# Tuning a minibinder against SdhE, substitution by substitution

The surface our binder covers lies mostly near the N-terminus of SdhE, an FAD assembly factor from Gammaproteobacteria. It consists of a helix bearing aromatic and arginine side chains, the loops on either side, and a few nearby charged residues.

Target sequence: MNSNCEELGEGYFRWRCRRGMKELDFILNRYLDARFGTMSTTTQTLFNQLLEEQDMLLWYWLSGKQQPEGEYQQFASLVKEICAAGYHQK

The binder has 90 residues and meets this surface with its first and third helices.

Starting sequence: QSARDFMNELYEIGRRFLAARRRGTRGGVREMERLTRELERLQRRFLRAKRNARPKSEDERDRLESYAEAFADAREYFRNALRKAKRRLA

The two are predicted to dock like this:
């Protein structure tokens, strides 16, 4: 796990975003395409933590069926950003 | 399950690779080299297992293909990061 705000690099996120679920892979890759170039190290750290979660939770959040809450509240804004970028590829 | 085990191993190799890179030393670079060889061996094992698999659904087939892409992305990332680390310590 990244223990500080050190940059992980685009290649790292490309392989971590391969979840084996077509819809999830699509949204995550679109987010990277749209936002990685401007992603702060703080956001990269949070994204890395989000990617440690189970695929079904990620899908429920990114499909809009559930919102991150309680112990997952820290991901709420990021999930919203991923959904926004994932649906609107420029 | 066997495919998930491959991805767990890939993730663990990746964590150790990033930790080695953060050291910024010749020892760290040697560890990065070792981990890249481990990744390539794991990738070959996965591809053999994938070739022998009998996916029961389109979703399972897509999952295996996504995992294959994850290995390819990780390998490219490892090789590029290793090259950069070697240049910095030359």
């Amino acid at each position: 796990m990244n223990s500080n705000c050190e940059e992980l690099g685009e290649g790292y996120f490309r392989w971590r975003c391969r979840r084996g679920m077509k819809e999830l892979d699509f949204i995550l890759n679109r987010y990277l395409d749209a936002r990685f170039g401007t992603m702060s190290t703080t956001t990269q750290t949070l994204f890395n933590q989000l990617l440690e979660e189970q695929d079904m939770l990620l899908w429920y959040w990114l499909s809009g069926k559930q919102q991150p809450e309680g112990e997952y509240q820290q991901f709420a804004s990021l999930v919203k950003e991923i959904c926004a970028a994932g649906y609107h590829q420029k | 399950q066997s495919a998930r085990d491959f991805m767990n191993e890939l993730y663990e190799i990746g964590r150790r690779f990033l930790a080695a890179r953060r050291r910024g030393t010749r020892g760290g670079v040697r560890e990065m080299e070792r981990l890249t060889r481990e990744l390539e061996r794991l990738q070959r094992r996965f591809l053999r297992a994938k070739r022998n698999a009998r996916p029961k659904s389109e979703d399972e087939r897509d999952r295996l293909e996504s995992y294959a892409e994850a290995f390819a992305d990780a390998r490219e990332y490892f090789r590029n990061a290793l090259r950069k680390a070697k240049r910095r310590l030359a």

Every structure and binding outcome here is computed, not measured. Each design is built on and compared with the best so far, which we call the template. Substitutions always refer to the binder.

## 1. R21L/A74Y

Arg21, on helix 1, hydrogen-bonds to the backbone of target Glu7, while Ala74, on helix 3, rests against target Trp15. The R21L/A74Y variant is predicted to lose affinity, so the template stays. No reliable bound arrangement emerges. A lost hydrogen bond or crowding by tyrosine could be responsible.

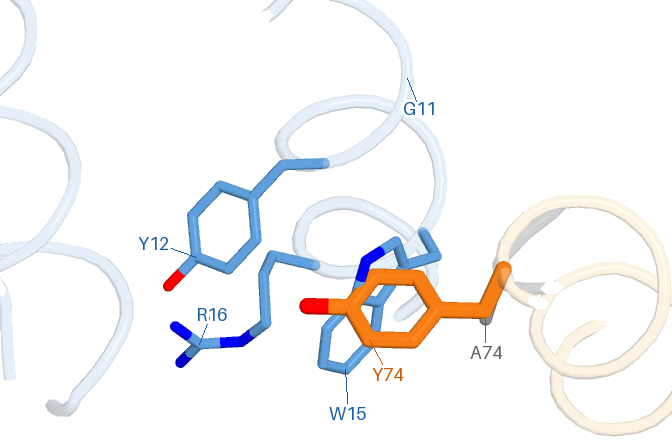
A74Y laid onto the template's pose, with the old side chain gray, the new one orange, and target Gly11, Tyr12, Trp15 and Arg16 blue. The close-ups each come from a single predicted structure, whose polar contacts are dashed; some don't hold up in repeat predictions, and the text doesn't count them.

## 2. Y77W

Tyr77, on helix 3, lies against target Gly11 and Tyr12. One would expect the Y77W variant to bind much more tightly, and it becomes the template.

Trp77 keeps both contacts, reaches target Trp15 and hydrogen-bonds to the backbone of target Leu8. Glycine has no side chain, so it probably leaves room for the broad indole ring, which also carries an NH donor. Elsewhere, binder Tyr11, Asp59 and Glu69 gain polar contacts, while Ser66 loses its hydrogen bonds.

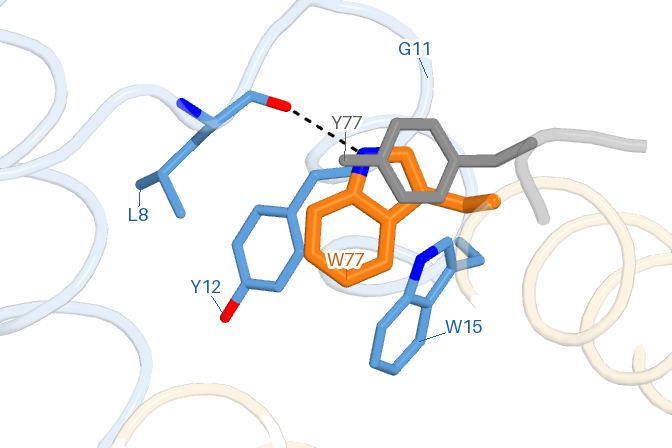
Y77W beside target Leu8, Gly11, Tyr12 and Trp15.

## 3. W77R/K84Y

Trp77 spans target Leu8, Gly11, Tyr12 and Trp15, whereas Lys84 only grazes target Glu7. Once W77R/K84Y is in the sequence, predicted affinity is far lower, and the pair is dropped. The binder cannot be placed with confidence. Arginine plausibly suits the aromatic patch poorly, though K84Y may contribute.

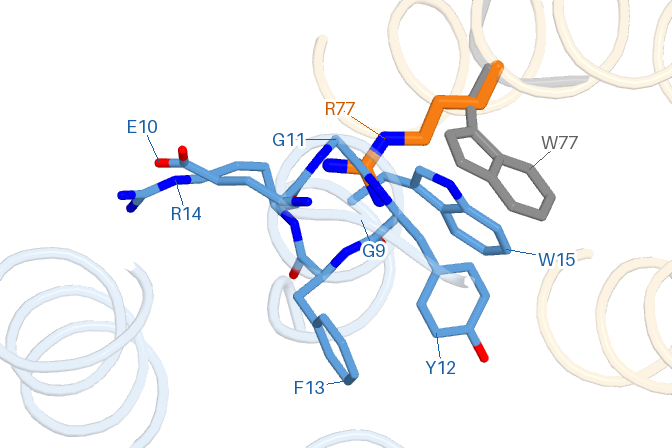
W77R laid onto the template's pose, near target Gly11, Tyr12 and Trp15.

## 4. D73K

Asp73, on helix 3, touches target Trp15 and forms a salt bridge with target Arg18. The D73K variant loses predicted affinity and is set aside. Lys73 lies along target Arg14 and Trp15 without the bridge. Bringing a positive charge close to the target's arginines is probably unfavorable.

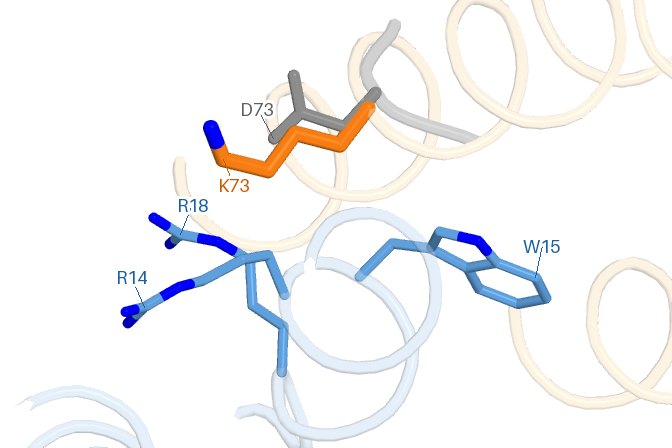
D73K with target Arg14, Trp15 and Arg18.

## 5. L18K/E69D

Leu18, on helix 1, nestles against target Leu8 and Tyr12; Glu69, on helix 3, pairs with target Arg18. We would expect L18K/E69D to bind much more weakly than the template, which stands.

Lys18 keeps both neighbors and hydrogen-bonds to Tyr12, and Asp69 retains the salt bridge. However, binder Trp77 and Phe78 lose contact with target Trp15. A charge in a greasy spot may disturb the fit, but neither substitution is tested alone.

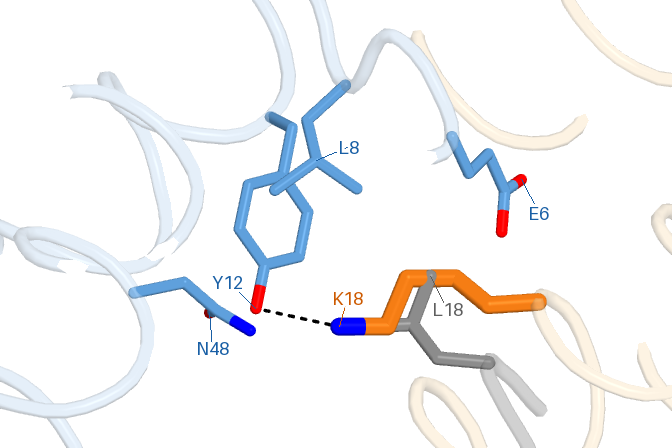
L18K among target Glu6, Leu8, Tyr12 and Asn48.

## 6. L18D/A70P

Leu18 contacts target Leu8 and Tyr12, and Ala70, on helix 3, sits against target Arg18. With L18D/A70P in place, computed affinity is far lower, and neither is kept. There is no dependable model of the complex. Either could hurt: aspartate puts charge against a hydrophobic patch, and proline tends to break helices.

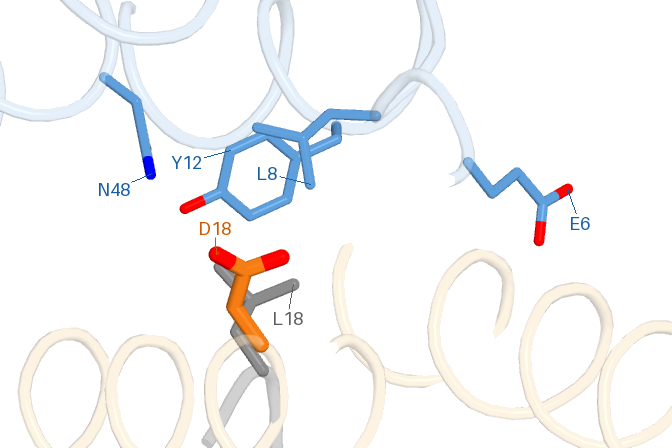
L18D with target Glu6, Leu8, Tyr12 and Asn48.

## 7. R15N/D59N

Arg15, on helix 1, forms a salt bridge with target Glu52 but sits near the like charge of target Arg16. Asp59, on helix 3, pairs with target Lys22. The R15N/D59N variant roughly keeps its predicted affinity, so the template stays.

Asn15 hydrogen-bonds to Glu52, and Asn59 only brushes Lys22. The bridges may be worth little, or reduced repulsion may offset their loss.

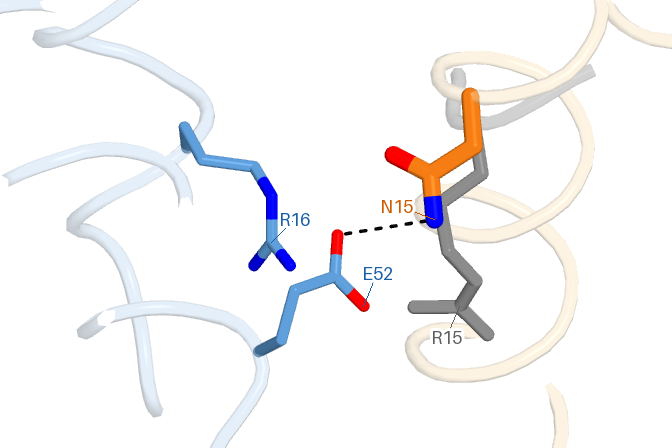
R15N beside target Arg16 and Glu52.

## 8. R4L/R21V

On helix 1, Arg4 has no consistent partner, while Arg21 hydrogen-bonds to the backbone of target Glu7. One would expect R4L/R21V to bind more weakly, and it is not carried forward.

Leu4 skims target Arg19, Val21 makes no lasting contact, and binder Phe78 leaves target Trp15. Losing arginine's reach to the loop is a plausible cause, though R4L could also matter.

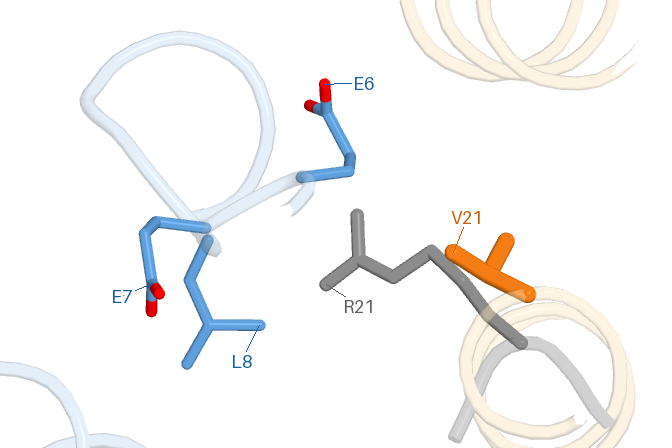
R21V near target Glu6, Glu7 and Leu8.

## 9. L18V/R63A

Leu18 touches target Leu8 and Tyr12, and Arg63, on helix 3, lies over target Gly20. Once L18V/R63A is in the sequence, modelled affinity is higher, making this the template.

Val18 touches only Leu8, and Ala63 still meets Gly20. Binder Ser66 regains its hydrogen bond to target Asp25, while Asp59 loses its bridge to target Lys22. Smaller side chains may let the helices settle better, but the contacts do not say which substitution helps.

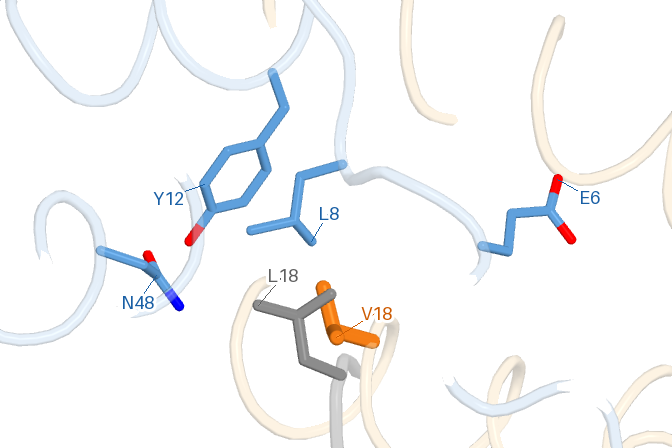
L18V among target Glu6, Leu8, Tyr12 and Asn48.

## 10. R22N/W77L

Arg22, on helix 1, has no regular contact; Trp77 covers target Gly11, Tyr12 and Trp15 and bonds to the Leu8 backbone. The R22N/W77L variant is predicted to lose a great deal of affinity and is discarded. Its bound position is uncertain. W77L is the likelier cause, since leucine offers neither a flat ring nor a side-chain hydrogen bond.

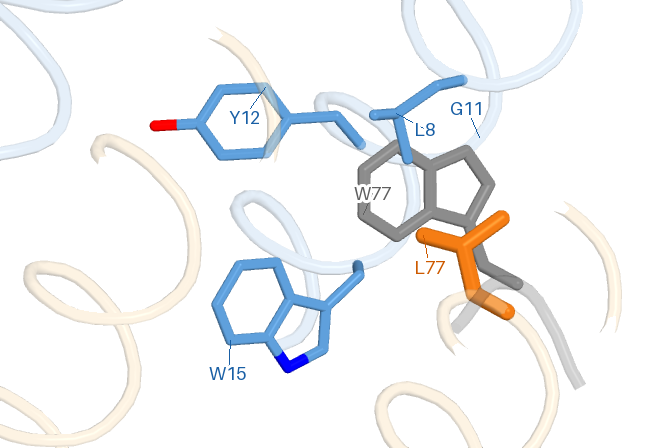
W77L with target Leu8, Gly11, Tyr12 and Trp15.

## 11. R21K/W77Y

Arg21 leans on target Glu6 and bonds to the Glu7 backbone, while Trp77 stretches between target Leu8 and Trp15. We would expect R21K/W77Y to bind more weakly, so the template holds.

Lys21 trades its backbone bond for a salt bridge with Glu6. Tyr77 touches target Gly11 and Tyr12 but misses Leu8 and Trp15. Undoing design 2 probably accounts for at least part of the loss.

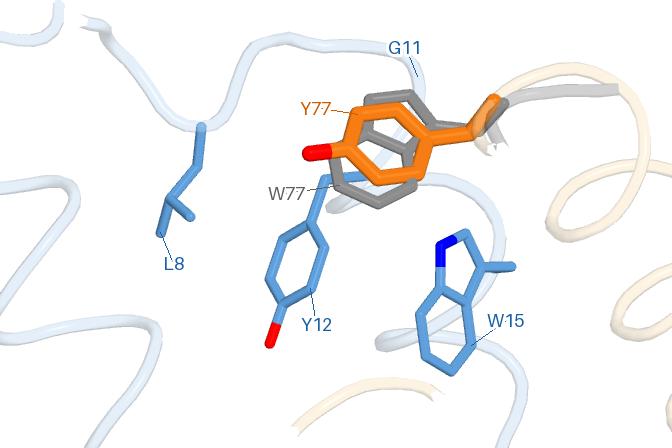
W77Y beside target Leu8, Gly11, Tyr12 and Trp15.

## 12. D62F/D73L

On helix 3, Asp62 forms a salt bridge with target Lys22; Asp73 forms one with target Arg18 and touches Trp15. With D62F/D73L in place, predicted affinity is higher, and both join the template.

Phe62 spreads over target Gly20, Met21, Lys22 and Asp25, while Leu73 rests on target Arg14 and Trp15. Lysine and arginine have long carbon stems, so a charged surface can still offer hydrophobic contact. That packing seems to outweigh the lost bridges, although the credit belongs to the pair.

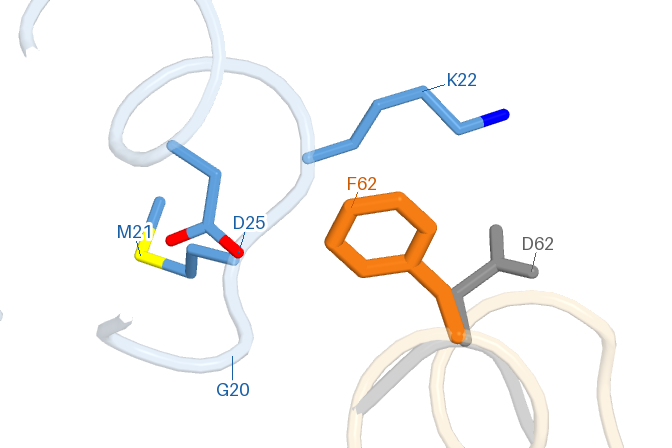
D62F with target Gly20, Met21, Lys22 and Asp25.

## 13. A74L

Ala74 sits against target Trp15. The A74L variant keeps about the same computed affinity and is not adopted. Leu74 still meets Trp15, while binder Trp77 shifts its packing from that residue to target Leu8, and binder Tyr11 changes hydrogen-bond partners. Gains and losses appear to cancel.

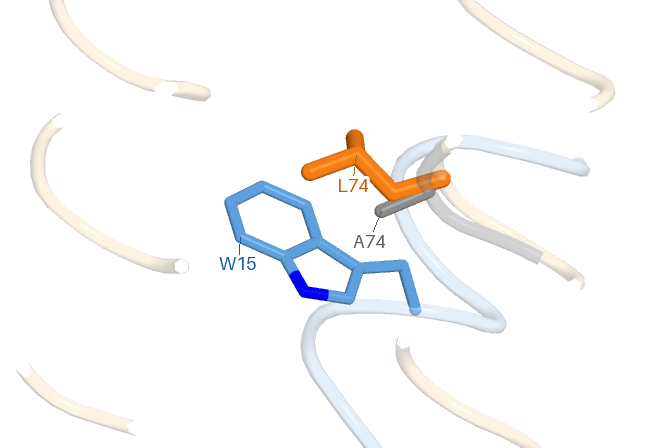
A74L beside target Trp15.

## 14. R22V

In this template, Arg22 just brushes target Asn4. One would expect R22V to bind about as tightly, and the template is unchanged. Val22 finds no stable partner, suggesting that the original contact contributes little.

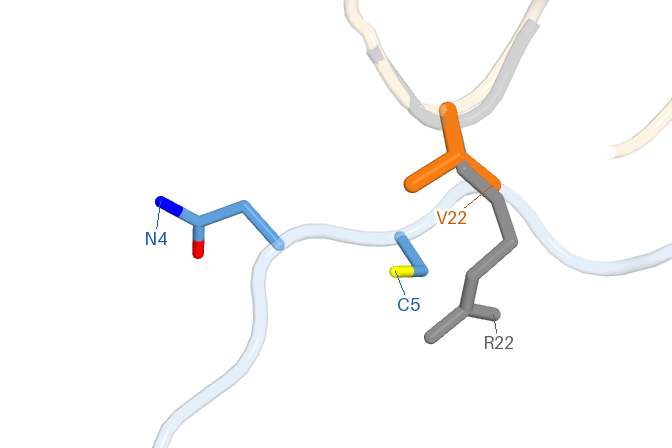
R22V near target Asn4 and Cys5.

## 15. R22S

Serine now replaces Arg22, with its light touch on target Asn4. Once R22S is in the sequence, predicted affinity is essentially unchanged, so arginine stays. Ser22 also grazes Asn4, consistent with a tolerant position at the rim.

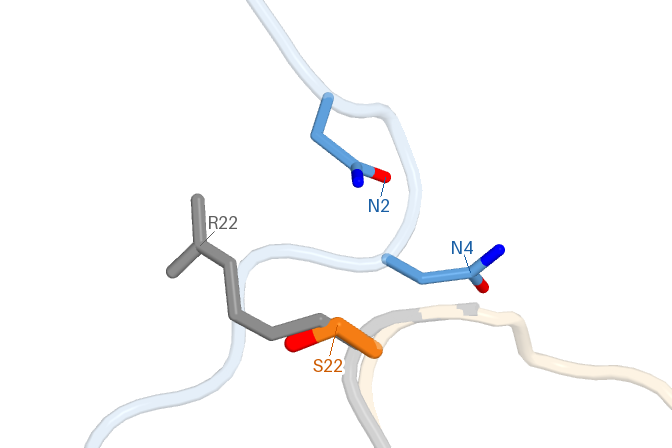
R22S near target Asn2 and Asn4.

## 16. R23T

Arg23, next along helix 1, also has only glancing contact with target Asn4. The R23T variant is predicted to keep roughly the same affinity, and the template remains. Thr23 makes no persistent contact, and there was probably little to lose.

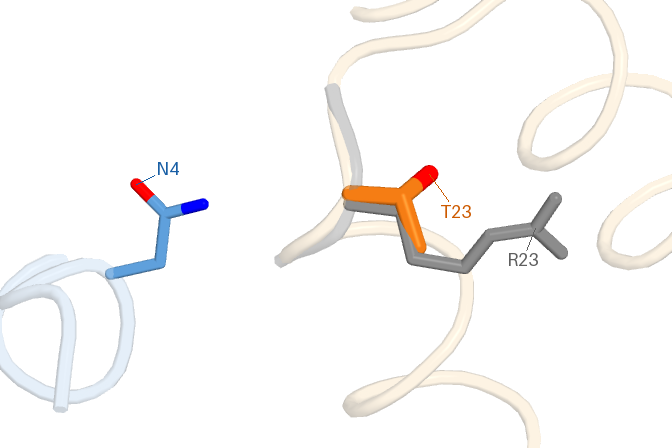
R23T near target Asn4.

## 17. E69L

Here Glu69 lies against target Arg18 without a salt bridge. We would expect E69L to bind about as tightly as the template, which stays. Leu69 rests on the same arginine, so packing may be enough at this position.

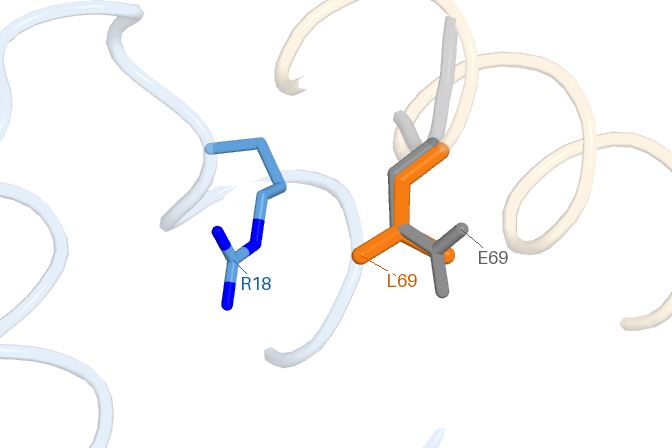
E69L beside target Arg18.

## 18. A70Y

Ala70 tucks against target Arg18. With A70Y in place, modelled affinity is far lower, and alanine is retained. Tyr70 touches Arg18 and adds packing and a hydrogen bond to target Trp15. But binder Leu10 and Tyr11 lose Trp15, and Tyr11 loses its bond to the Arg18 backbone. The large ring apparently displaces more valuable contacts than it makes.

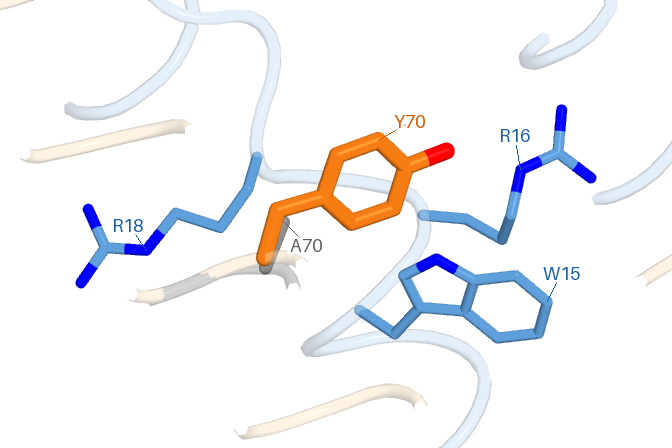
A70Y with target Trp15, Arg16 and Arg18.

## 19. A70I

Isoleucine now replaces Ala70 against target Arg18. The A70I variant loses predicted affinity and is left behind. Ile70 reaches target Arg18 and Arg19, but binder Tyr11 again loses its backbone bond, Phe62 leaves target Asp25, and Ala63 leaves target Gly20. Extra bulk probably props the binder away from the loop.

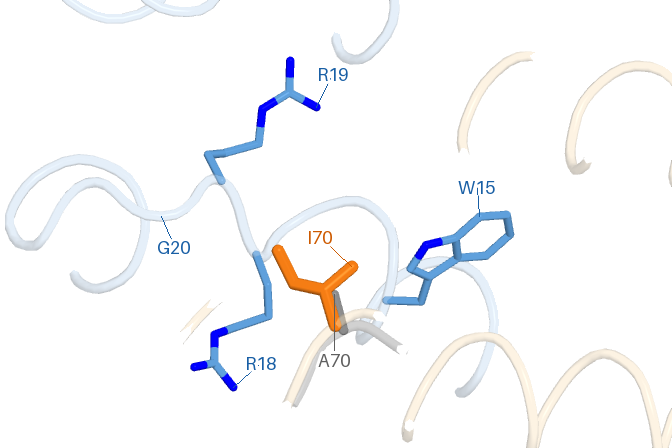
A70I with target Trp15, Arg18, Arg19 and Gly20.

## What SdhE wants from a binder

The best overall is design 12, which carries L18V/D62F/R63A/D73L/Y77W and is predicted to bind far more tightly than the start.

Final sequence: QSARDFMNELYEIGRRFVAARRRGTRGGVREMERLTRELERLQRRFLRAKRNARPKSEDERFALESYAEAFALAREWFRNALRKAKRRLA

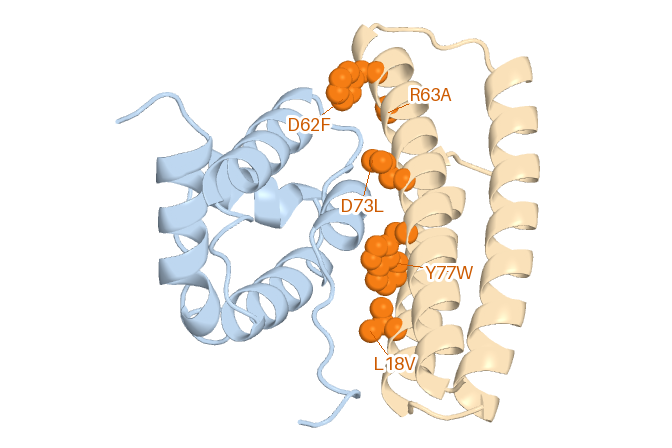
The final complex, with the target pale blue, the binder pale orange, and side chains that differ from the start as orange spheres.

Above all, the predictions favor tryptophan at binder position 77, covering target Gly11, Tyr12 and Trp15 while bonding to the Leu8 backbone. Binder Leu10, Tyr11, Leu73 and Ala74 complete a hydrophobic cluster around Trp15.

They also favor nonpolar side chains along helix 3, with Phe62 and Leu73 supported as a pair, and the compact combination of Val18 and Ala63. Position 70 does best as alanine. Binder Tyr11, Arg21 and Ser66 supply hydrogen bonds to the backbone of the target's loops. Arg21 looks worth keeping, although it is never changed alone. Positions 22, 23, 69 and 74 tolerate the single substitutions tried.

The predictions argue against bulk at 70, positive charge at 73 and replacing Trp77. Less directly, they discourage charge at 18 and proline within helix 3. On this surface they favor side chains that add contact while leaving their neighbors' contacts intact.